Target, a nucleoside phosphorylase domain-containing protein from Verrucomicrobiota (possibly just one domain of it): MNFIVALSCEAKPIINELRLTKQFSPTPFEVFRNDFHQLVVTGIGKVAAAAATGFLLGSSTRKQEVQTYLNVGIAGHGTLQTNTAFIADCISDDQDKAIFYPPQIIDSDFELSRLCTCSHPNQKYEKGLGFDMEAHAFYSIASRSCTRELIQVVKVVSDNEGQSFEYIRPTTVTEYICNHLPSILAFAQELDALAKEISPDLETLGLQERARKLHPFSQSQIFQLDRLINHFRSFDLEEKHLIELIEKSNSPKEAIYNLNTFIDQSRILS

Starting binder, a minibinder of 81 residues: SEALRILDRQTNRLFSRREGRKGQLRKLRSLLRDVIAAEKDPQTRAAIEAARRKFEEELAAGEPFNARMAARIIPRIRRIM

The predicted pose of the binder on its target:
């Protein structure tokens, strides 16, 4: 799991429970790690969240594993009580028109809520709407390299109309995260399990790797090749025909054309 | 593409906490039908249809539908597209 957390007081319960160790590298972000998990402390706001998320994406040591990303923090809410945890199933932004809808595949006891990411601390509460400062920027960046169902946002309500964020202490924030930590970590574990389940099978990955080596494919051609191999696998066609056909081709372009033609002819007959 | 947009939009609705397993299965079947109908490339459409057929065969042969079964087919459809 890759945890994206704005504040040290929000991160502390996760770091302590998972026994994450601080990484000493020349970066503007604090990173904590163990064998299975990473956490970055982003700082507040969209720019910090986006930059730190992008840094964590680029620094991944597990290049072939499907990655999972979880934004954890506090949020204001127009309806939910303080110390209520929720998952964002709709993420809007106060300035960007893009709206994200994280697929909710994992069963959990969390509430679901809409969430709006704001450029400034929000003091105007709306029914059924949560407010934070990071989630939309995080989701926008993480979705560039990860499947959307593996990118999620969990928030704990820290403020509402009756209790302003101006009176929130770091110790209270830590307490809110601690209160929900078992549920947050169980959700993170279920996302990691889902990532393993939805990863391409080793046979498909092996075929894609072998095929890529047979010609000097461009990045665009690698994308087309990998997609065609996924089609090939959907039709349960014999692997020996795939490798022989690509080997007999005289160029990357001819290989893609021949594979596409072979799949079309073979799927009609089967 | 329109088919990808339908997939992403309708996946979120599929796992509503208010839906029972029968409701989730109905929504998944509707989602796959709508994606297939919107996919313009014949090879891609046929590959999605093949994946759907294998999913339906697994349901007929196996345990009752659950959210994990939907979790396996949705990313597979996305990779085909």
């Amino acid at each position: 799991m890759n945890f994206i957390v704005a504040l040290s007081c929000e991160a502390k319960p996760i770091i302590n429970e998972l026994r994450l160790t601080k990484q000493f590298s020349p970066t503007p972000f604090e990173v904590f790690r163990n064998d299975f998990h990473q956490l970055v402390v982003t700082g507040i706001g969209k720019v910090a969240a986006a930059a730190a998320t992008g840094f964590l994406l680029g620094s991944s040591t597990r290049k072939q594993e499907v990655q999972t990303y979880l934004n954890v923090g506090i949020a204001g809410h127009g309806t939910l009580q303080t110390n209520t945890a929720f998952i964002a199933d709709c993420i809007s932004d106060d300035q960007d028109k893009a709206i994200f809808y994280p697929p909710q595949i994992i069963d959990s006891d969390f509430e679901l809520s809409r969430l709006c990411t704001c450029s400034h601390p929000n003091q105007k509460y709306e029914k059924g709407l949560g407010f934070d400062m990071e989630a939309h920027a995080f989701y926008s960046i993480a979705s560039r390299s990860c499947t959307r169902e593996l990118i999620q946002v969990v928030k704990v309500v820290s403020d509402n109309e009756g209790q302003s964020f101006e009176y929130i202490r770091p110790t209270t924030v830590t307490e809110y995260i601690c209160n929900h930590l078992p549920s947050i970590l169980a959700f993170a574990q279920e996302l990691d399990a889902l990532a393993k389940e939805i990863s391409p099978d080793l046979e498909t990955l092996g075929l894609q790797e072998r095929a890529r080596k047979l010609h000097p494919f461009s990045q665009s051609q690698i994308f087309q090749l990998d997609r065609l191999i996924n089609h090939f696998r959907s039709f349960d066609l014999e692997e020996k025909h795939l490798i022989e056909l690509i080997e007999k081709s005289n160029s990357p372009k001819e290989a893609i054309y021949n594979l596409n033609t072979f799949i079309d002819q073979s799927r009609i007959l089967s | 593409s329109e088919a990808l947009r339908i997939l992403d939009r309708q996946t979120n609705r599929l796992f509503s906490r208010r839906e029972g397993r029968k409701g989730q299965l109905r929504k998944l079947r509707s989602l796959l039908r709508d994606v297939i109908a919107a996919e313009k490339d014949p090879q891609t459409r046929a590959a999605i249809e093949a994946a759907r057929r294998k999913f339906e065969e697994e349901l007929a042969a196996g345990e009752p539908f659950n959210a994990r079964m939907a979790a396996r087919i949705i990313p597979r459809i996305r990779r085909i597209m």

The site has three parts. Binder helix 1 and the loop after it lie along the target's Tyr101–Ile105 loop and reach Arg148. Helix 3 meets a helical surface bearing Arg227, His231, Phe235 and Asn260. Helix 4 runs past Ile105, Glu149, Glu197 and Ile198 and ends near His231. Below, residues numbered up to 81 are the binder's, and higher numbers are the target's.

All structures and outcomes here come from prediction, and none has been measured. Each trial applies its swaps to the template, the best design up to that point.

## Trial 1: helices 1 and 3

N12K/Q43R/A46K is a far poorer predicted binder than the starting template. In the template, Asn12 rests on the target's Tyr101, Gln43 hydrogen-bonds to His231, Asn260 and Asp264, and Ala46 fits against Phe235 and Arg267. The variant cannot be placed reliably on the target. Long, positive side chains may crowd the helix 3 contact, but no one swap can be blamed.

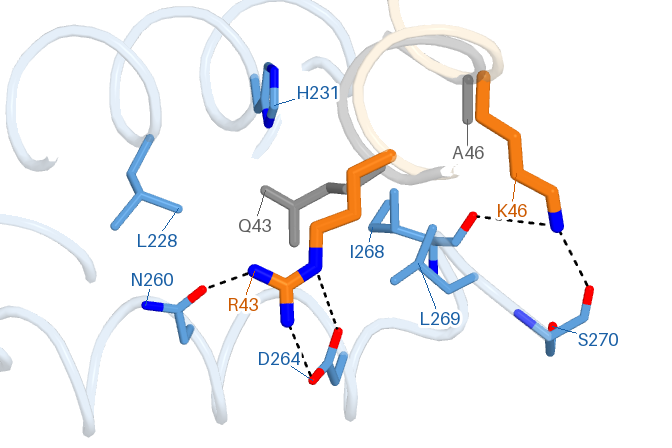
Q43R and A46K near the target's His231, Asn260 and Asp264, with old side chains in gray, new ones in orange and target residues in blue. Only one of the repeated predictions is pictured each time, with dashes for its possible hydrogen bonds; some don't hold up in repeat predictions, and the text doesn't count them.

## Trial 2: position 72

R72N ranks much worse. Arg72, on helix 4, forms a salt bridge with the target's Glu197, whereas the shorter, neutral asparagine only grazes Glu197 and Ile198. Ala50 gains a contact with Ser234, but the loss of reach and charge probably matters more.

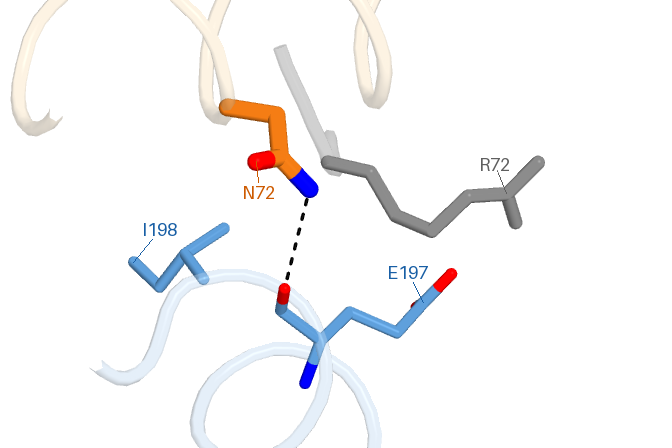
R72N beside the target's Glu197 and Ile198.

## Trial 3: positions 41 and 68

With D41Y/R68H, the design ranks far worse. The template's Asp41, in a loop, pairs with the target's Arg227, and Arg68 pairs with Glu197. Tyrosine is uncharged and histidine mostly so, which would undo both salt bridges. No dependable model of the complex emerges to show which swap costs more.

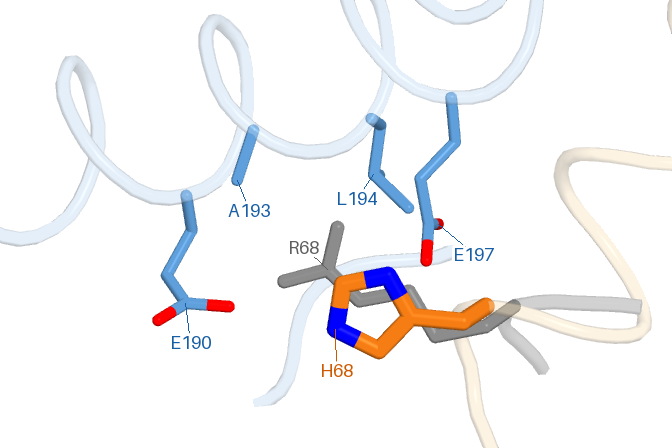
R68H with the target's Glu190, Leu194 and Glu197.

## Trial 4: the end of helix 4

P75E/R79A/I80T gives a much poorer predicted binder. In the template, Pro75 sits on the target's Ile198, Arg79 hydrogen-bonds to the Ile198 backbone and lies against Pro200, and Ile80 leans on His231. The variant's position is too uncertain to read contacts from. It plausibly suffers from shedding nonpolar surface and putting an acid near Glu149.

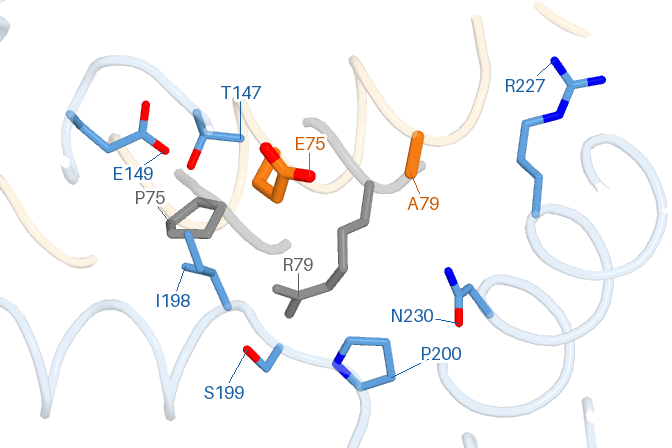
R79A and P75E near the target's Glu149, Ile198 and Pro200.

## Trial 5: position 68

R68A ranks far below the template. Alanine still touches the target's Glu197 but cannot form the salt bridge. Arg79 also loses its hold on Ile198 and Pro200, and new contacts around helix 1 do not compensate. This lone swap suggests that the charge pair helps seat helix 4.

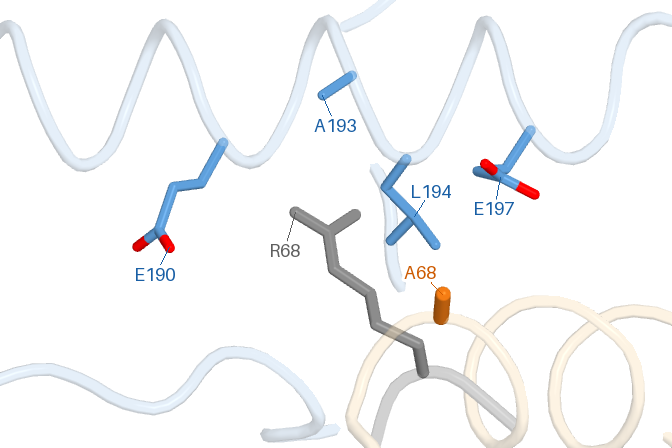
R68A beside the target's Glu190 and Glu197.

## Trial 6: position 44

T44D is a far poorer predicted binder. Thr44, on helix 3, hydrogen-bonds to the target's Arg227, while aspartate makes a salt bridge there and adds a hydrogen bond to His231. That looks like a gain, so the contacts do not explain the result. One possibility is that stripping water from the carboxylate costs more than its new bonds return.

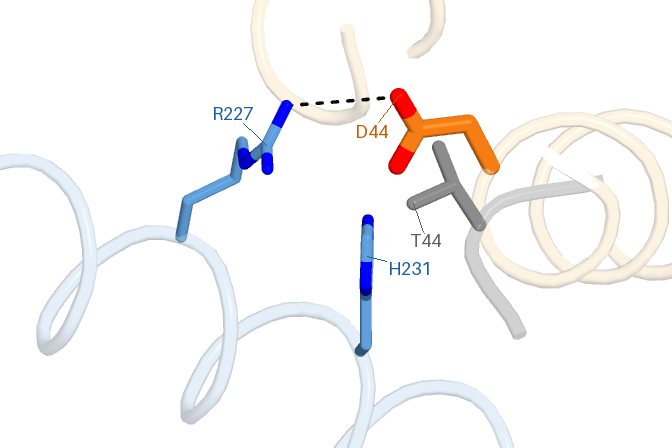
T44D with the target's Arg227 and His231.

## Trial 7: positions 11, 43 and 80

T11S/Q43M/I80L ranks better and becomes the template. Ser11 gives up threonine's contact with the target's Pro103 and just brushes Arg148. Met43 trades glutamine's hydrogen bonds for packing against His231, Phe235, Ile263 and Asp264. Leu80 keeps the backbone hydrogen bond to His231 and now packs on Asn230 as well.

Elsewhere, Asp8 and Arg78 gain hydrogen bonds to Arg148 and Thr147 respectively, and Thr44 loses its bond to Arg227. Broader packing may be the benefit, though the credit cannot be divided among the swaps.

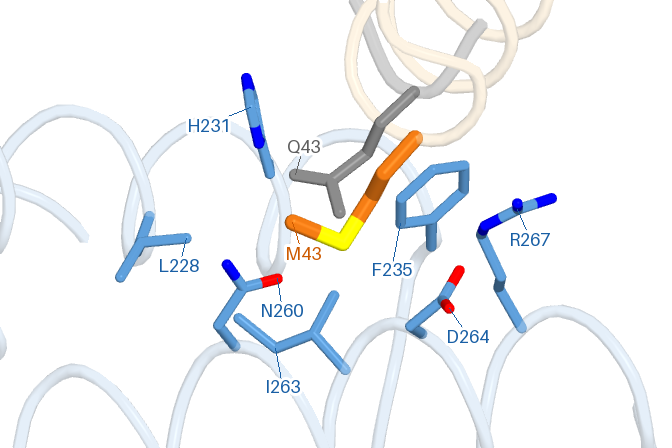
Q43M among the target's His231, Phe235, Ile263 and Asp264.

## Trial 8: positions 26 and 43

R26D/M43Q is a better predicted binder and is carried forward, along with Ser11 and Leu80. Position 26, on helix 2, makes no lasting contact with the target as either residue. The returning Gln43 restores the hydrogen bonds to His231, Asn260 and Asp264, its amide acting as both donor and acceptor. Phe15 gains a backbone-to-backbone hydrogen bond with Gln104, Arg17 packs on that residue, and Arg18 pairs with Asp89.

Glutamine is the more obvious explanation, which would imply that Met43 was a passenger in trial 7. An indirect effect of Asp26 cannot be excluded.

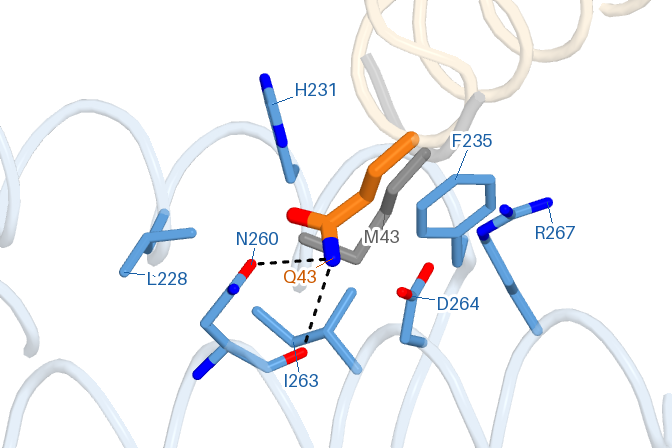
M43Q among the target's His231, Asn260 and Asp264.

## Trial 9: position 72

R72N, applied to this template, ranks worse. Here Arg72 only skims the target's Glu197 and Ile198, and asparagine does likewise while also brushing Leu194. Farther off, Phe15 and Arg17 lose contacts with the Pro103–Gln104 stretch, though Arg9 and Asn12 gain others. The drop is smaller than in trial 2, perhaps because there is no steady salt bridge to lose.

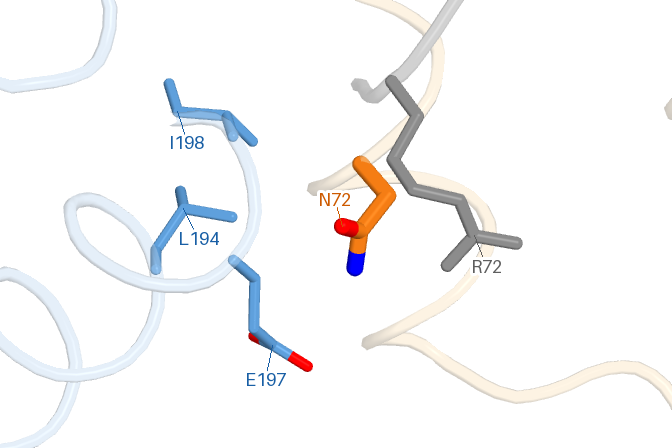
R72N near the target's Leu194, Glu197 and Ile198.

## Trial 10: helix 3

Q43F/A47Q ranks far worse. Phenylalanine cannot supply the side-chain hydrogen bonds of Gln43, and glutamine needs more room than Ala47, which lies close against the target's His231 and Phe235. The prediction settles on no trustworthy arrangement, so crowding is only an inference.

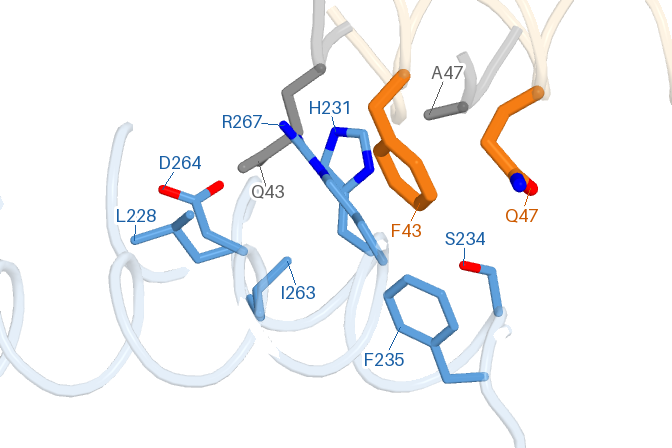
Q43F and A47Q near the target's His231, Phe235 and Asp264.

## Trial 11: positions 43 and 79

Q43I/R79H makes a much poorer predicted binder. Ile43 touches the target's His231 and Asp264 but forms none of glutamine's hydrogen bonds. His79 retains the backbone bond to Asn230 while losing arginine's contacts with Ile198 and Pro200. Phe15 and Arg17 also loosen from Gln104. Either swap could be responsible, although branched isoleucine seems to fill this spot less well than flexible methionine did.

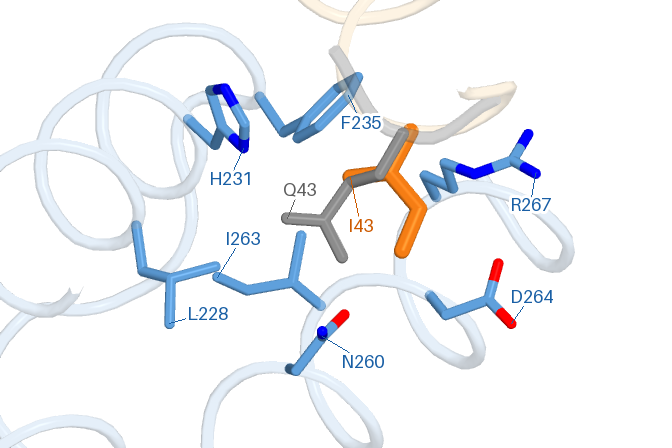
Q43I among the target's His231, Asn260 and Asp264.

## Trial 12: positions 8, 21 and 80

For D8E/R21K/L80H, the ranking is far worse. Glu8 keeps the salt bridge to the target's Arg148 without aspartate's packing, and His80 makes the same contacts as leucine. The clearest change is in the binder's loop, where Arg21 bonds to the Gln104 backbone and pairs with Asp107, but Lys21 holds neither. Phe15, Arg17 and Arg18 lose contacts too. Arginine's broad guanidinium group may anchor this loop, though that swap is not tested alone.

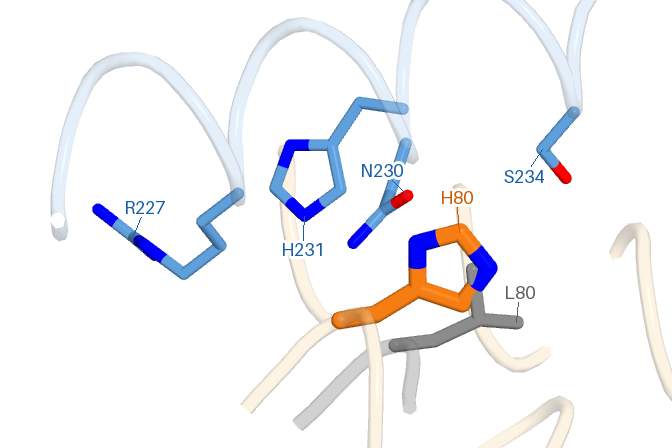
L80H beside the target's Asn230 and His231.

## Trial 13: position 78

R78K is a poorer predicted binder. Arg78, on helix 4, forms a salt bridge with the target's Glu149, whereas lysine finds no stable partner. The Asp8–Arg148 and Arg18–Asp89 pairs also disappear. Positive charge alone seems insufficient, and arginine's length and forked tip are probably needed to reach the carboxylate.

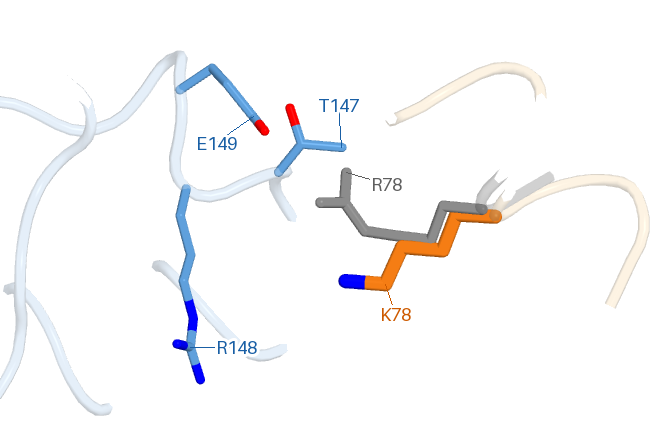
R78K near the target's Arg148 and Glu149.

## Trial 14: position 75

P75V ranks better, and Val75 enters the template. Proline packs only on the target's Ile198, while valine also reaches Thr147 and Glu149. Nearby, Arg78 now lies against Arg148 and Arg79 against Ser199. The gain belongs to this one swap and may reflect fuller packing by a small, branched side chain. Valine also restores a backbone NH, which could steady helix 4.

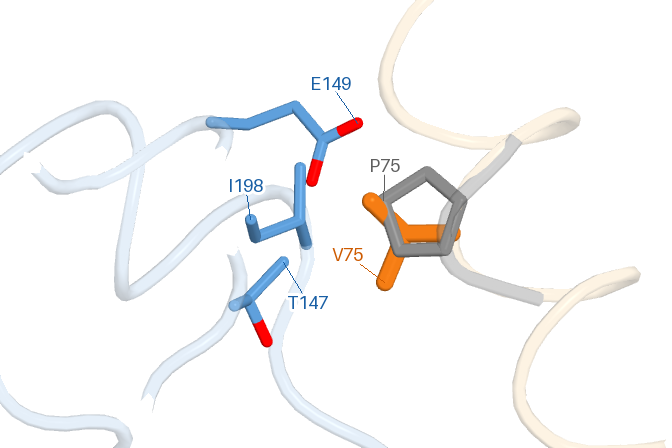
P75V among the target's Thr147, Glu149 and Ile198.

## Trial 15: position 8

D8Y yields a poorer predicted binder. Asp8, on helix 1, holds the target's Arg148 through a salt bridge and a backbone hydrogen bond, but tyrosine makes no persistent contact. Val75 and Arg78 also slip from Thr147 and Arg148 respectively. The acid may help position a target loop that both binder helices use.

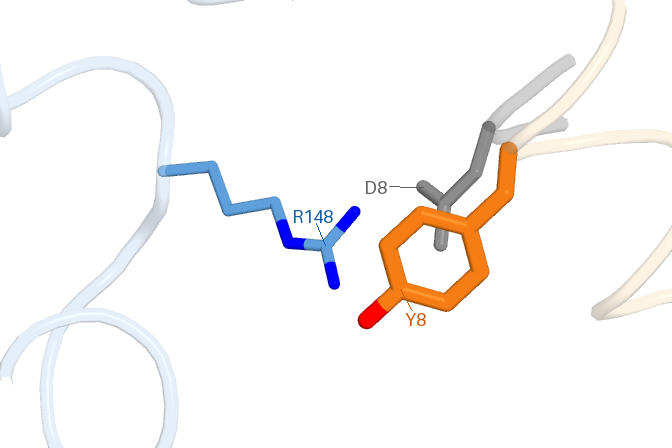
D8Y beside the target's Arg148.

## Trial 16: positions 78 and 79

R78Y/R79S ranks worse. Tyr78 removes a close approach of like charges with the target's Arg148, but forfeits the salt bridge to Glu149. Ser79 keeps its backbone bond to Asn230 yet is too short to reach Ile198, Ser199 and Pro200, and Val75 loses touch with Glu149. Together, the arginines appear to contribute more than the repulsion costs.

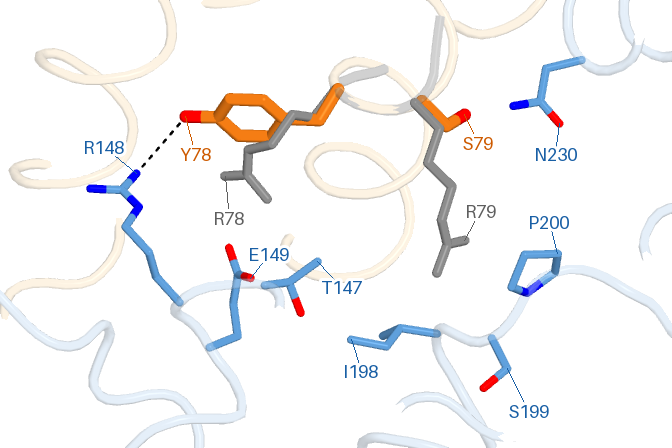
R79S and R78Y near the target's Arg148, Glu149, Ile198 and Pro200.

## The resulting design

The best design comes from trial 14 and differs from the start by T11S/R26D/P75V/I80L. It is a far better predicted binder than the starting design, and its interface is modelled with confidence.

Final sequence: SEALRILDRQSNRLFSRREGRKGQLDKLRSLLRDVIAAEKDPQTRAAIEAARRKFEEELAAGEPFNARMAARIIVRIRRLM

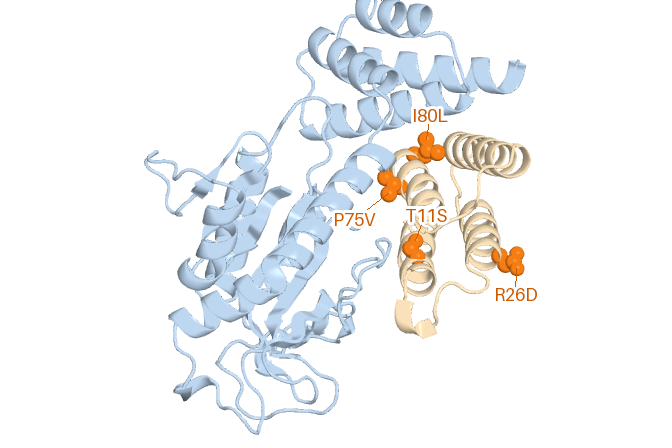
The whole final complex, with the target in pale blue, the binder in pale orange and side chains that differ from the start as orange spheres.

## What the target wants

On binder helix 4, the predictions favor arginines at 68 and 72 facing the target's Glu197, and at 78 facing Glu149. They prefer valine to proline at 75, against Thr147 and Ile198. Arg79 along Ile198–Pro200 and Leu80 on Asn230 and His231 also appear suitable, though both are tested only alongside other swaps.

On helix 3, the models point to glutamine at 43 for its hydrogen bonds around His231 and Asn260, threonine at 44, and small residues at 46 and 47 against Phe235. On helix 1 and its loop, they favor Asp8 paired with Arg148 and, less certainly, Arg21 reaching Asp107.

The predictions argue against shortening or neutralizing the interface arginines, using lysine at 78, placing aspartate at 44 or tyrosine at 8, and probably against adding bulk to the contact face of helix 3.